Biochemist: The target is an Arc/MetJ-type ribbon-helix-helix transcriptional regulator from Actinomycetes: MTDMRRISVLLPADVVAAIEKLTNDVPQFVAETVADRVRTETDASRVRRQLLREELDRYEEEHGAFTEEELDAARTRIHQALTGDP

The starting minibinder is: MSSKEKEKLVEIIEKLLNDLKDIIDNTSDKEAIYSILEQIIKVFKNGHNAFPDVPIMIKVFMDIMEEGDDLDKFLAVLKSLAKLLEELLKKLKN

In silico complex, binder last:
Amino acid sequence: MTDMRRISVLLPADVVAAIEKLTNDVPQFVAETVADRVRTETDASRVRRQLLREELDRYEEEHGAFTEEELDAARTRIHQALTGDP
Amino acid sequence: MSSKEKEKLVEIIEKLLNDLKDIIDNTSDKEAIYSILEQIIKVFKNGHNAFPDVPIMIKVFMDIMEEGDDLDKFLAVLKSLAKLLEELLKKLKN
Repeated sequence: MTDMRRISVLLPADVVAAIEKLTNDVPQFVAETVADRVRTETDASRVRRQLLREELDRYEEEHGAFTEEELDAARTRIHQALTGDP
Repeated sequence: MSSKEKEKLVEIIEKLLNDLKDIIDNTSDKEAIYSILEQIIKVFKNGHNAFPDVPIMIKVFMDIMEEGDDLDKFLAVLKSLAKLLEELLKKLKN
């Protein structure tokens, strides 16, 4: 069973009126719609991440795995960007 | 690589670099980040023998994502990739 938490939100009055035309239970409609949107966004992000991982795997199959030296050089470049060093 | 192919690649990299800079300046949207990385890896798959540093940076990005959602680290990777693309443009134009 999923733990439930209450939040409060303000919606534009015209949006609330539109929801009332669609359902007799506005809070339930909002809760279900937000849950569906979160699931959709989470699924889309997962799919794109999986596709990118597959492209990288394919690259490594063709050219050999990246060495730890190459990966460490890339991590160093990223670390320099995080610290703002030139 | 022929002169014509180099000119096309320069145009593509310039477009990707501009889009990447816009994402760095204007978004915390992970979907936009994944989208630009997909575009970049697709371009460099065909030239991968010449430009292996790009796939390596994207590999490190994927490893960082497994550690959690740290937007500062995501932006650091994007900034490092933009710098790498600028370096490649200088080499291709010279």

Structural biologist: All structures and outcomes here are computed by a structural model, so they are plausible predictions that no measurement has verified.

Biochemist: The first design changes the binder's lysine 45 to glutamate, valine 60 to histidine, glutamate 66 to arginine and aspartate 72 to histidine. What happens?

Structural biologist: Predicted binding is much weaker, and the model cannot place the binder reliably. Binder Lys45 and Glu66 originally form salt bridges with target Glu55 and Arg53, so both reversals could bring like charges together. Histidine also puts a polar ring where binder Val60 meets target Leu71, Arg75 and Ile78. No single substitution can be blamed, and the start remains the running best.

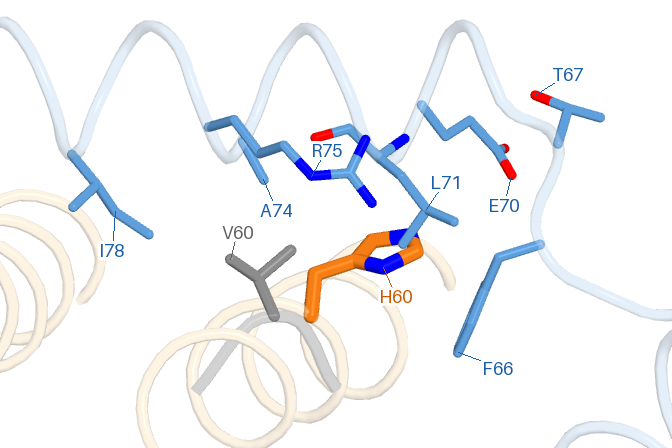
Valine 60 to histidine, overlaid on the earlier pose near target Leu71, Arg75 and Ile78, with the old side chain gray, the new one orange and target residues blue. These views use one predicted model apiece and draw its polar contacts as dashes; the text goes by what most predictions agree on, which may be fewer bonds.

Biochemist: What about lysine 59 to arginine?

Structural biologist: Predicted binding is essentially unchanged. Arginine preserves the salt bridge to target Glu60 and the contacts with Leu56 and Phe66, but leaves Leu71 and approaches the positive Arg53. The lysine stays.

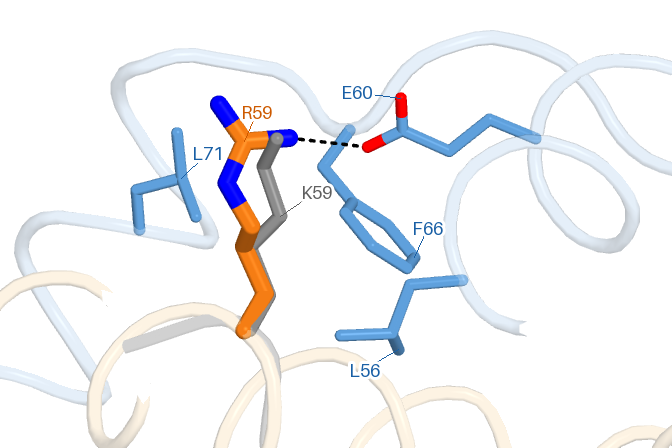
Lysine 59 to arginine, with target Leu56, Glu60, Phe66 and Leu71.

Biochemist: And lysine 73 to arginine?

Structural biologist: This makes no real difference to predicted binding and is not kept. Either side chain, on the binder's fourth helix, only grazes target Leu82.

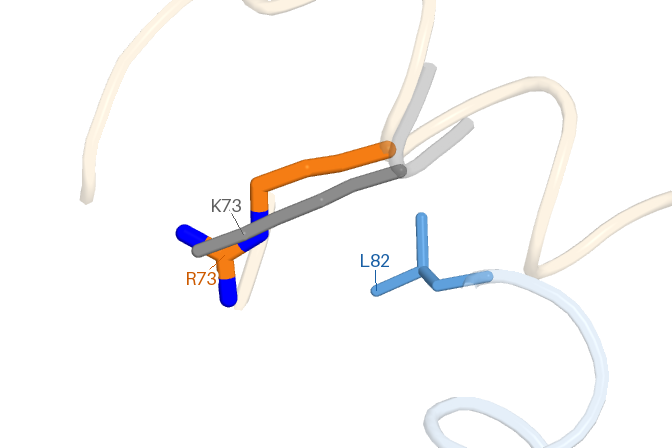
Lysine 73 to arginine, beside target Leu82.

Biochemist: Suppose we combine serine 35 to glycine, leucine 37 to isoleucine, proline 52 to isoleucine and glutamate 66 to proline.

Structural biologist: Predicted binding holds level. Binder Ile52 gains contact with target Phe66, but binder Ile37 loosens against target Leu52, and binder Pro66 gives up the salt bridge to target Arg53. Binder position 35 remains marginal. Gains and losses may cancel, and the start stands.

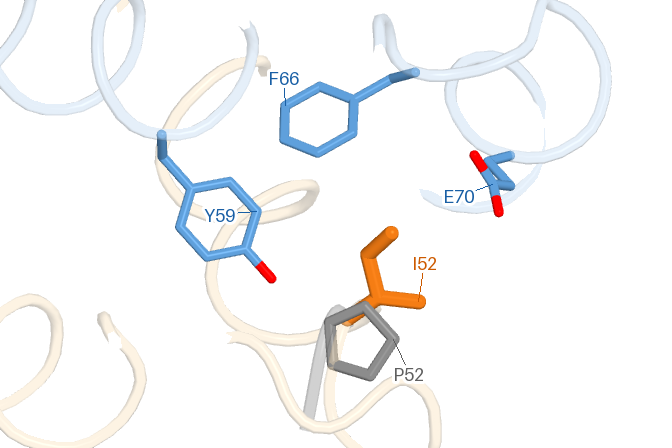
Proline 52 to isoleucine, near target Tyr59, Phe66 and Glu70.

Biochemist: How does proline 52 to arginine fare?

Structural biologist: Predicted binding is stronger, making this the running best. The proline, in the binder's third helix, only brushes target Tyr59. Arginine lies against target Tyr59 and Phe66, forms a salt bridge with Glu70, and hydrogen-bonds to the backbone of His63, Gly64 and Ala65. There a target helix gives way to a loop, where exposed carbonyls probably suit arginine's several hydrogen-bond donors.

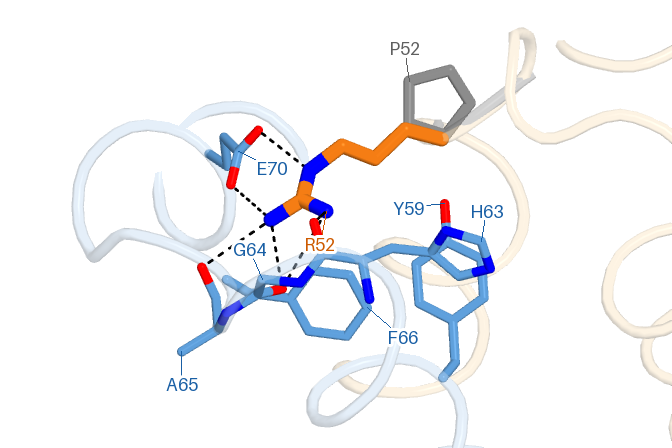
Proline 52 to arginine, with target Tyr59, His63, Gly64, Ala65, Phe66 and Glu70.

Biochemist: What if we then change arginine 52 to phenylalanine?

Structural biologist: Predicted binding becomes far weaker, with no dependable placement of the binder. Phenylalanine can supply neither the hydrogen bonds nor the salt bridge. Proline and isoleucine lack them too and are tolerated, so the rigid, bulky ring may also fit poorly. Arginine stays.

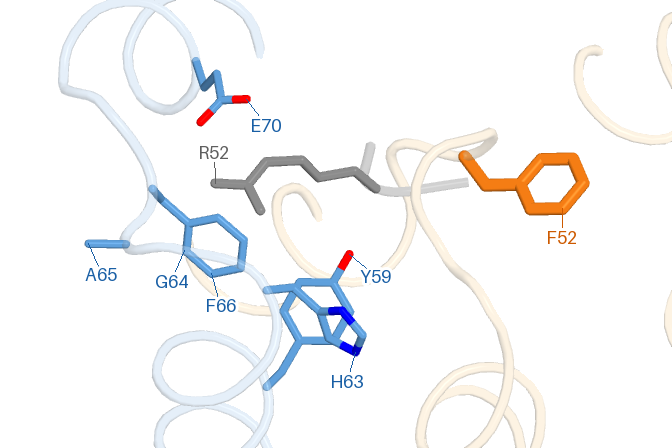
Arginine 52 to phenylalanine, overlaid on the earlier pose near target Tyr59, Phe66 and Glu70.

Biochemist: What comes of proline 55 to leucine, isoleucine 56 to leucine, valine 60 to leucine and methionine 62 to leucine together?

Structural biologist: Predicted binding is stronger, and all four carry forward in the running best. Binder Leu55 trades target Phe66 for Leu56 while keeping Tyr59. Binder Leu56 adds target Ala74 to its contacts with Phe66, Glu70 and Leu71, and binder Leu60 shifts from target Leu71 to Ala74, retaining Arg75 and Ile78. Binder Leu62 adds target Arg53, including a backbone hydrogen bond.

Leucine may fit this largely nonpolar surface better, and it favors a helix more than proline or branched valine and isoleucine do. The individual contributions cannot be separated.

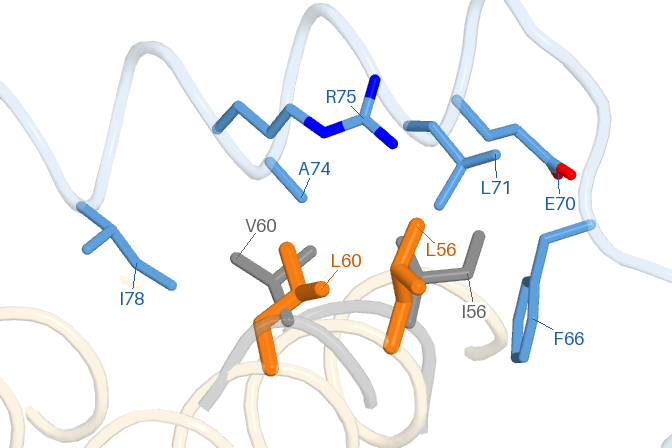
Isoleucine 56 to leucine and valine 60 to leucine, with target Phe66, Leu71, Ala74 and Ile78.

Biochemist: What does isoleucine 41 to proline do?

Structural biologist: Predicted binding stays about the same. This residue in the binder's second helix keeps target Leu52 and exchanges Leu56 for Glu55. Proline usually strains a helix, and the contacts do not explain the tolerance. Isoleucine is retained.

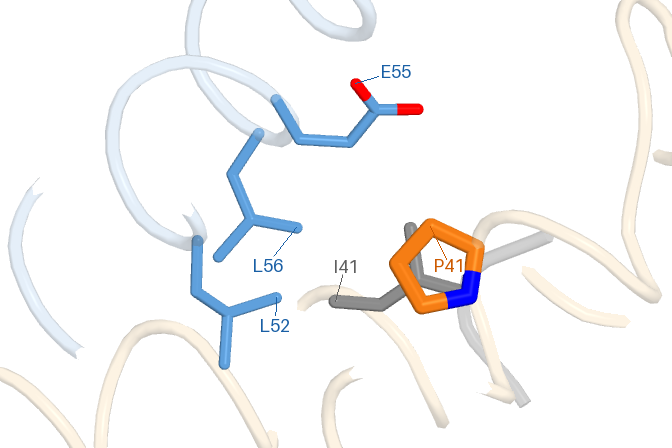
Isoleucine 41 to proline, with target Leu52, Glu55 and Leu56.

Biochemist: And glutamate 31 to lysine?

Structural biologist: There is no clear shift in predicted binding. The binder swaps a salt bridge with target Arg48 for one with Glu41, while nearing the positive Arg37. This mixed patch seems to accommodate either charge. Glutamate stays.

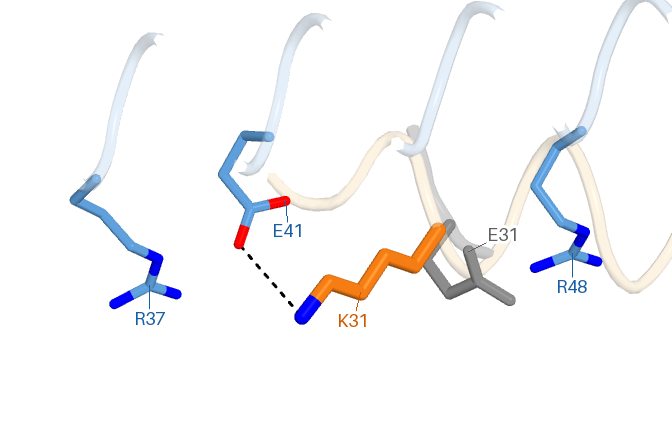
Glutamate 31 to lysine, among target Arg37, Glu41 and Arg48.

Biochemist: How about lysine 45 to methionine?

Structural biologist: Predicted binding is comparable, and the substitution is dropped. Methionine loses the salt bridge and only skims target Glu55, Tyr59 and His63. That pairing looks dispensable, although removing a charge is milder than reversing it.

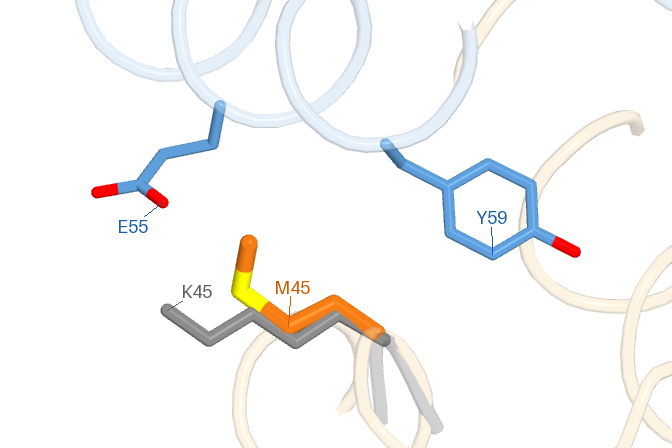
Lysine 45 to methionine, near target Glu55 and Tyr59.

Biochemist: What follows from leucine 84 to isoleucine?

Structural biologist: Predicted binding is much as before. Isoleucine rests more fully against target Arg77, but binder Leu60 loses target Arg75 and binder Ile64 loses target Ile78. The running best stands.

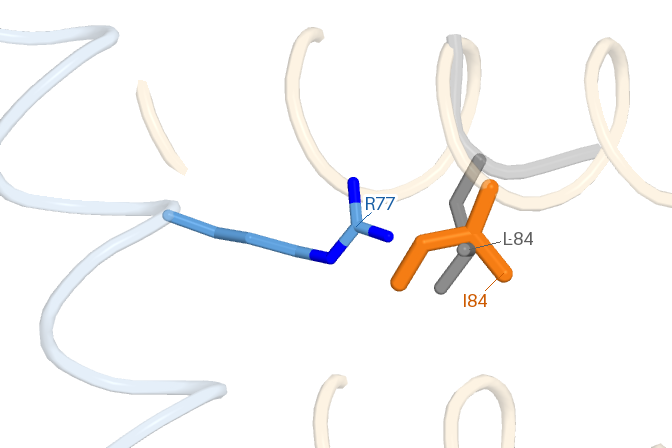
Leucine 84 to isoleucine, beside target Arg77.

Biochemist: And valine 77 to methionine?

Structural biologist: Again, predicted binding hardly moves. The longer side chain contacts target Ile78 instead of Leu82, exchanging one nonpolar partner for another. Valine remains.

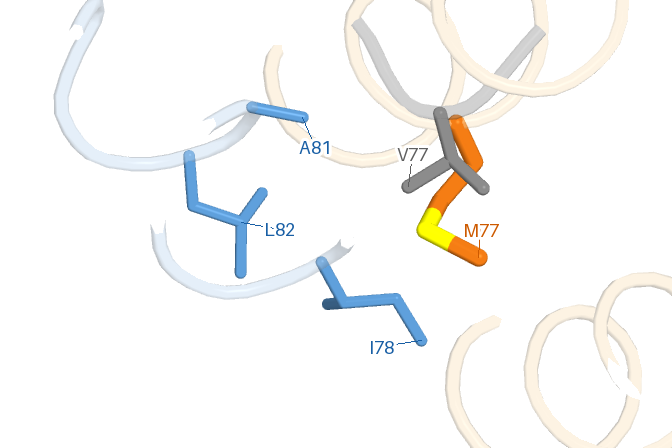
Valine 77 to methionine, with target Ile78, Ala81 and Leu82.

Biochemist: Take glutamate 38 to arginine, glutamate 66 to asparagine, serine 80 to glutamate and leucine 84 to arginine. What is the result?

Structural biologist: Predicted binding is weaker, so none is kept. Binder positions 38 and 66 lose their salt bridges to target Arg48 and Arg53. Binder Glu80 gains one with target Arg77, but binder Arg84 brings a positive charge beside that same residue. Removing acids that face an arginine-rich helix plausibly hurts, though these substitutions are not tested separately here.

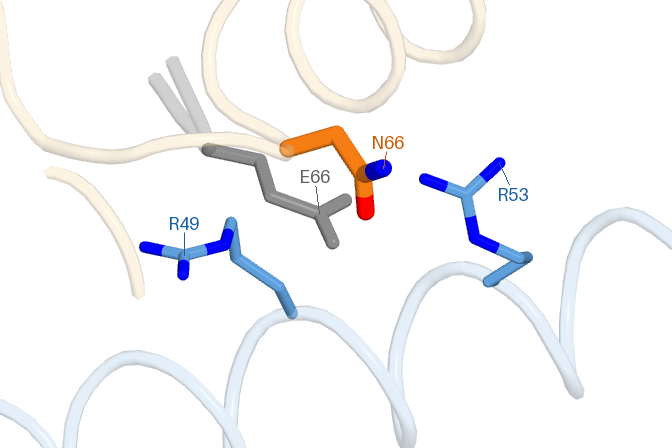
Glutamate 66 to asparagine, near target Arg49 and Arg53.

Biochemist: What about phenylalanine 61 to valine?

Structural biologist: Predicted binding is effectively the same. The ring has only a glancing contact with target Ile78, and valine has no lasting target partner, suggesting this position adds little directly. Phenylalanine stays.

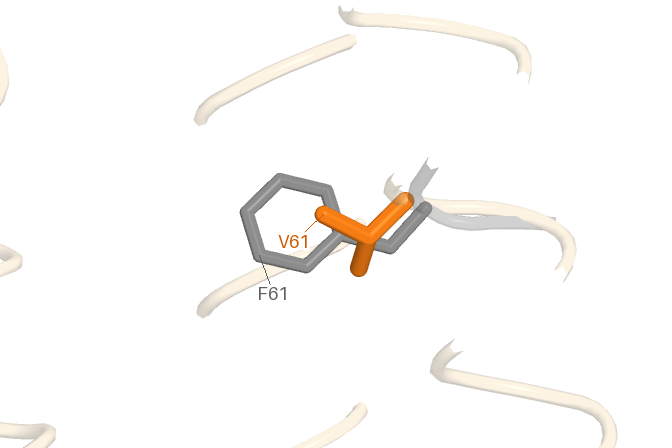
Phenylalanine 61 to valine, with no target residue close enough to draw.

Biochemist: Does lysine 73 to aspartate matter?

Structural biologist: Predicted binding shows little change. Both residues touch target Leu82, which has no charge to distinguish them by. With arginine also tolerated, this binder position seems permissive, and lysine is retained.

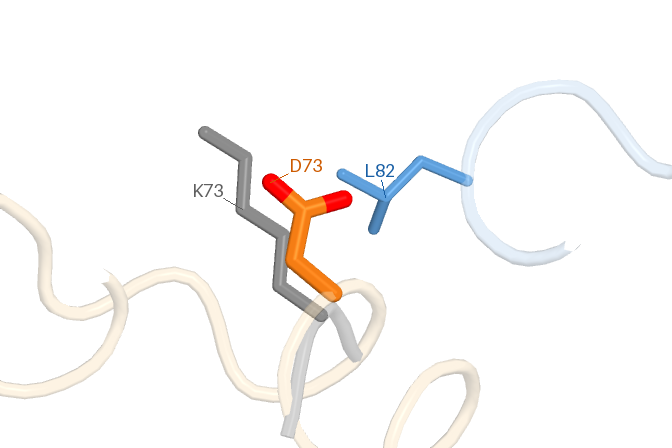
Lysine 73 to aspartate, beside target Leu82.

Biochemist: How does tyrosine 34 to leucine turn out?

Structural biologist: It gives stronger predicted binding and becomes the running best. Leucine, on the binder's second helix, keeps the contacts with target Ser45, Arg48 and Arg49, despite losing tyrosine's hydrogen bond to Arg49. Binder Met65 now touches that arginine, and binder Glu66 forms a salt bridge with it. The smaller side chain may sit better against the arginines' nonpolar stems. That salt bridge also appears in designs with unchanged predicted binding, so it is unlikely to be the whole explanation.

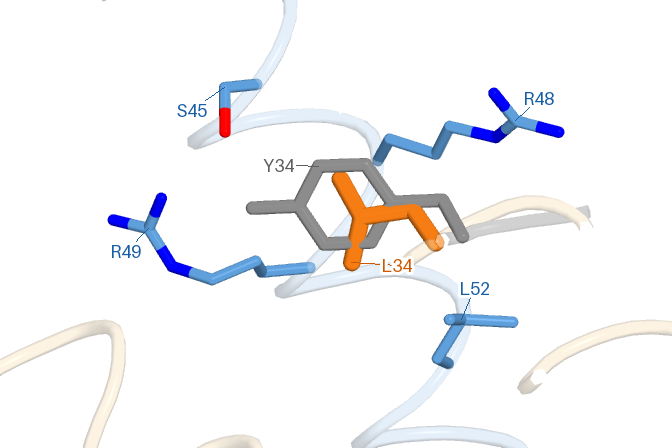
Tyrosine 34 to leucine, with target Ser45, Arg48, Arg49 and Leu52.

Biochemist: What happens with leucine 34 to valine, glutamate 38 to asparagine, leucine 56 to histidine and lysine 59 to phenylalanine?

Structural biologist: Predicted binding is weaker, and the running best stands. Binder Val34 no longer reaches target Ser45, and the more polar binder His56 loses target Ala74. Binder Asn38 and Phe59 forfeit salt bridges to target Arg48 and Glu60, although the phenylalanine gains Leu71. Any of these losses could contribute.

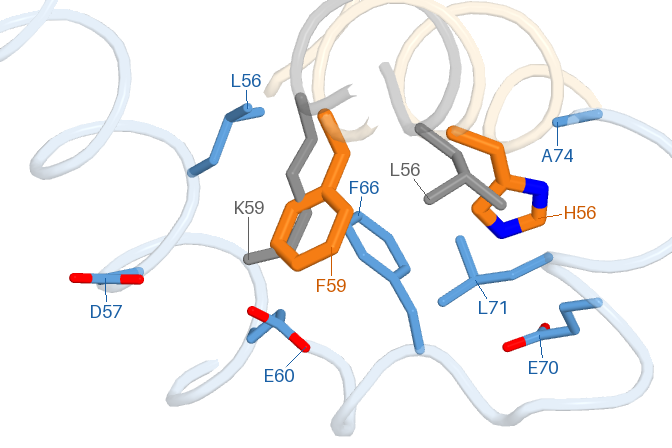
Leucine 56 to histidine and lysine 59 to phenylalanine, with target Leu56, Glu60, Phe66, Leu71 and Ala74.

Biochemist: And leucine 84 to arginine by itself?

Structural biologist: Predicted binding is about level, and leucine stays. A nonpolar contact with target Arg77 gives way to neighboring positive charges, apparently at little cost. This suggests that the earlier combination containing it suffers mainly from its other substitutions.

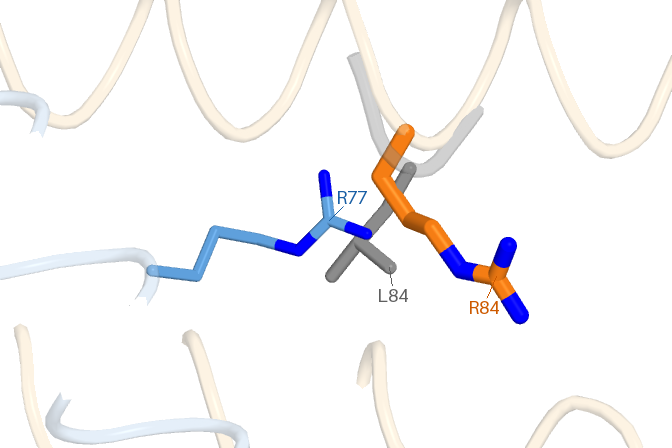
Leucine 84 to arginine, beside target Arg77.

Biochemist: Which design is best overall?

Structural biologist: The one with arginine at binder position 52 and leucines at 34, 55, 56, 60 and 62. Its interface is confidently modelled, and predicted binding is much stronger than at the start.

Its sequence is: MSSKEKEKLVEIIEKLLNDLKDIIDNTSDKEAILSILEQIIKVFKNGHNAFRDVLLMIKLFLDIMEEGDDLDKFLAVLKSLAKLLEELLKKLKN

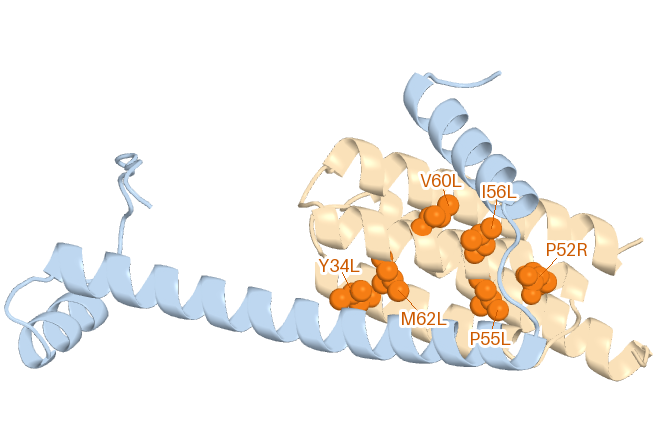
The final complex, with the target pale blue, the binder pale orange and side chains that differ from the start as orange spheres.

Biochemist: So what does this target want from a binder?

Structural biologist: The predictions favor arginine at binder position 52, hydrogen-bonding to the target backbone from His63 to Ala65 and pairing with Glu70. They favor leucine at binder position 34, against target Arg48 and Arg49, and leucines as a group at 55, 56, 60 and 62, covering the target surface from Leu52 through Phe66 to Ile78.

Around these, they support keeping binder Glu38 and Glu66 opposite the target's arginines, and a positive side chain at binder position 59 opposite target Glu60, although the evidence for needing those charges comes from combined substitutions. Binder positions 31, 73 and 84 tolerate varied chemistry. The clearest thing to avoid is phenylalanine at binder position 52. More tentatively, the predictions disfavor histidine at binder positions 56 or 60, and removing or reversing several interface charges at once.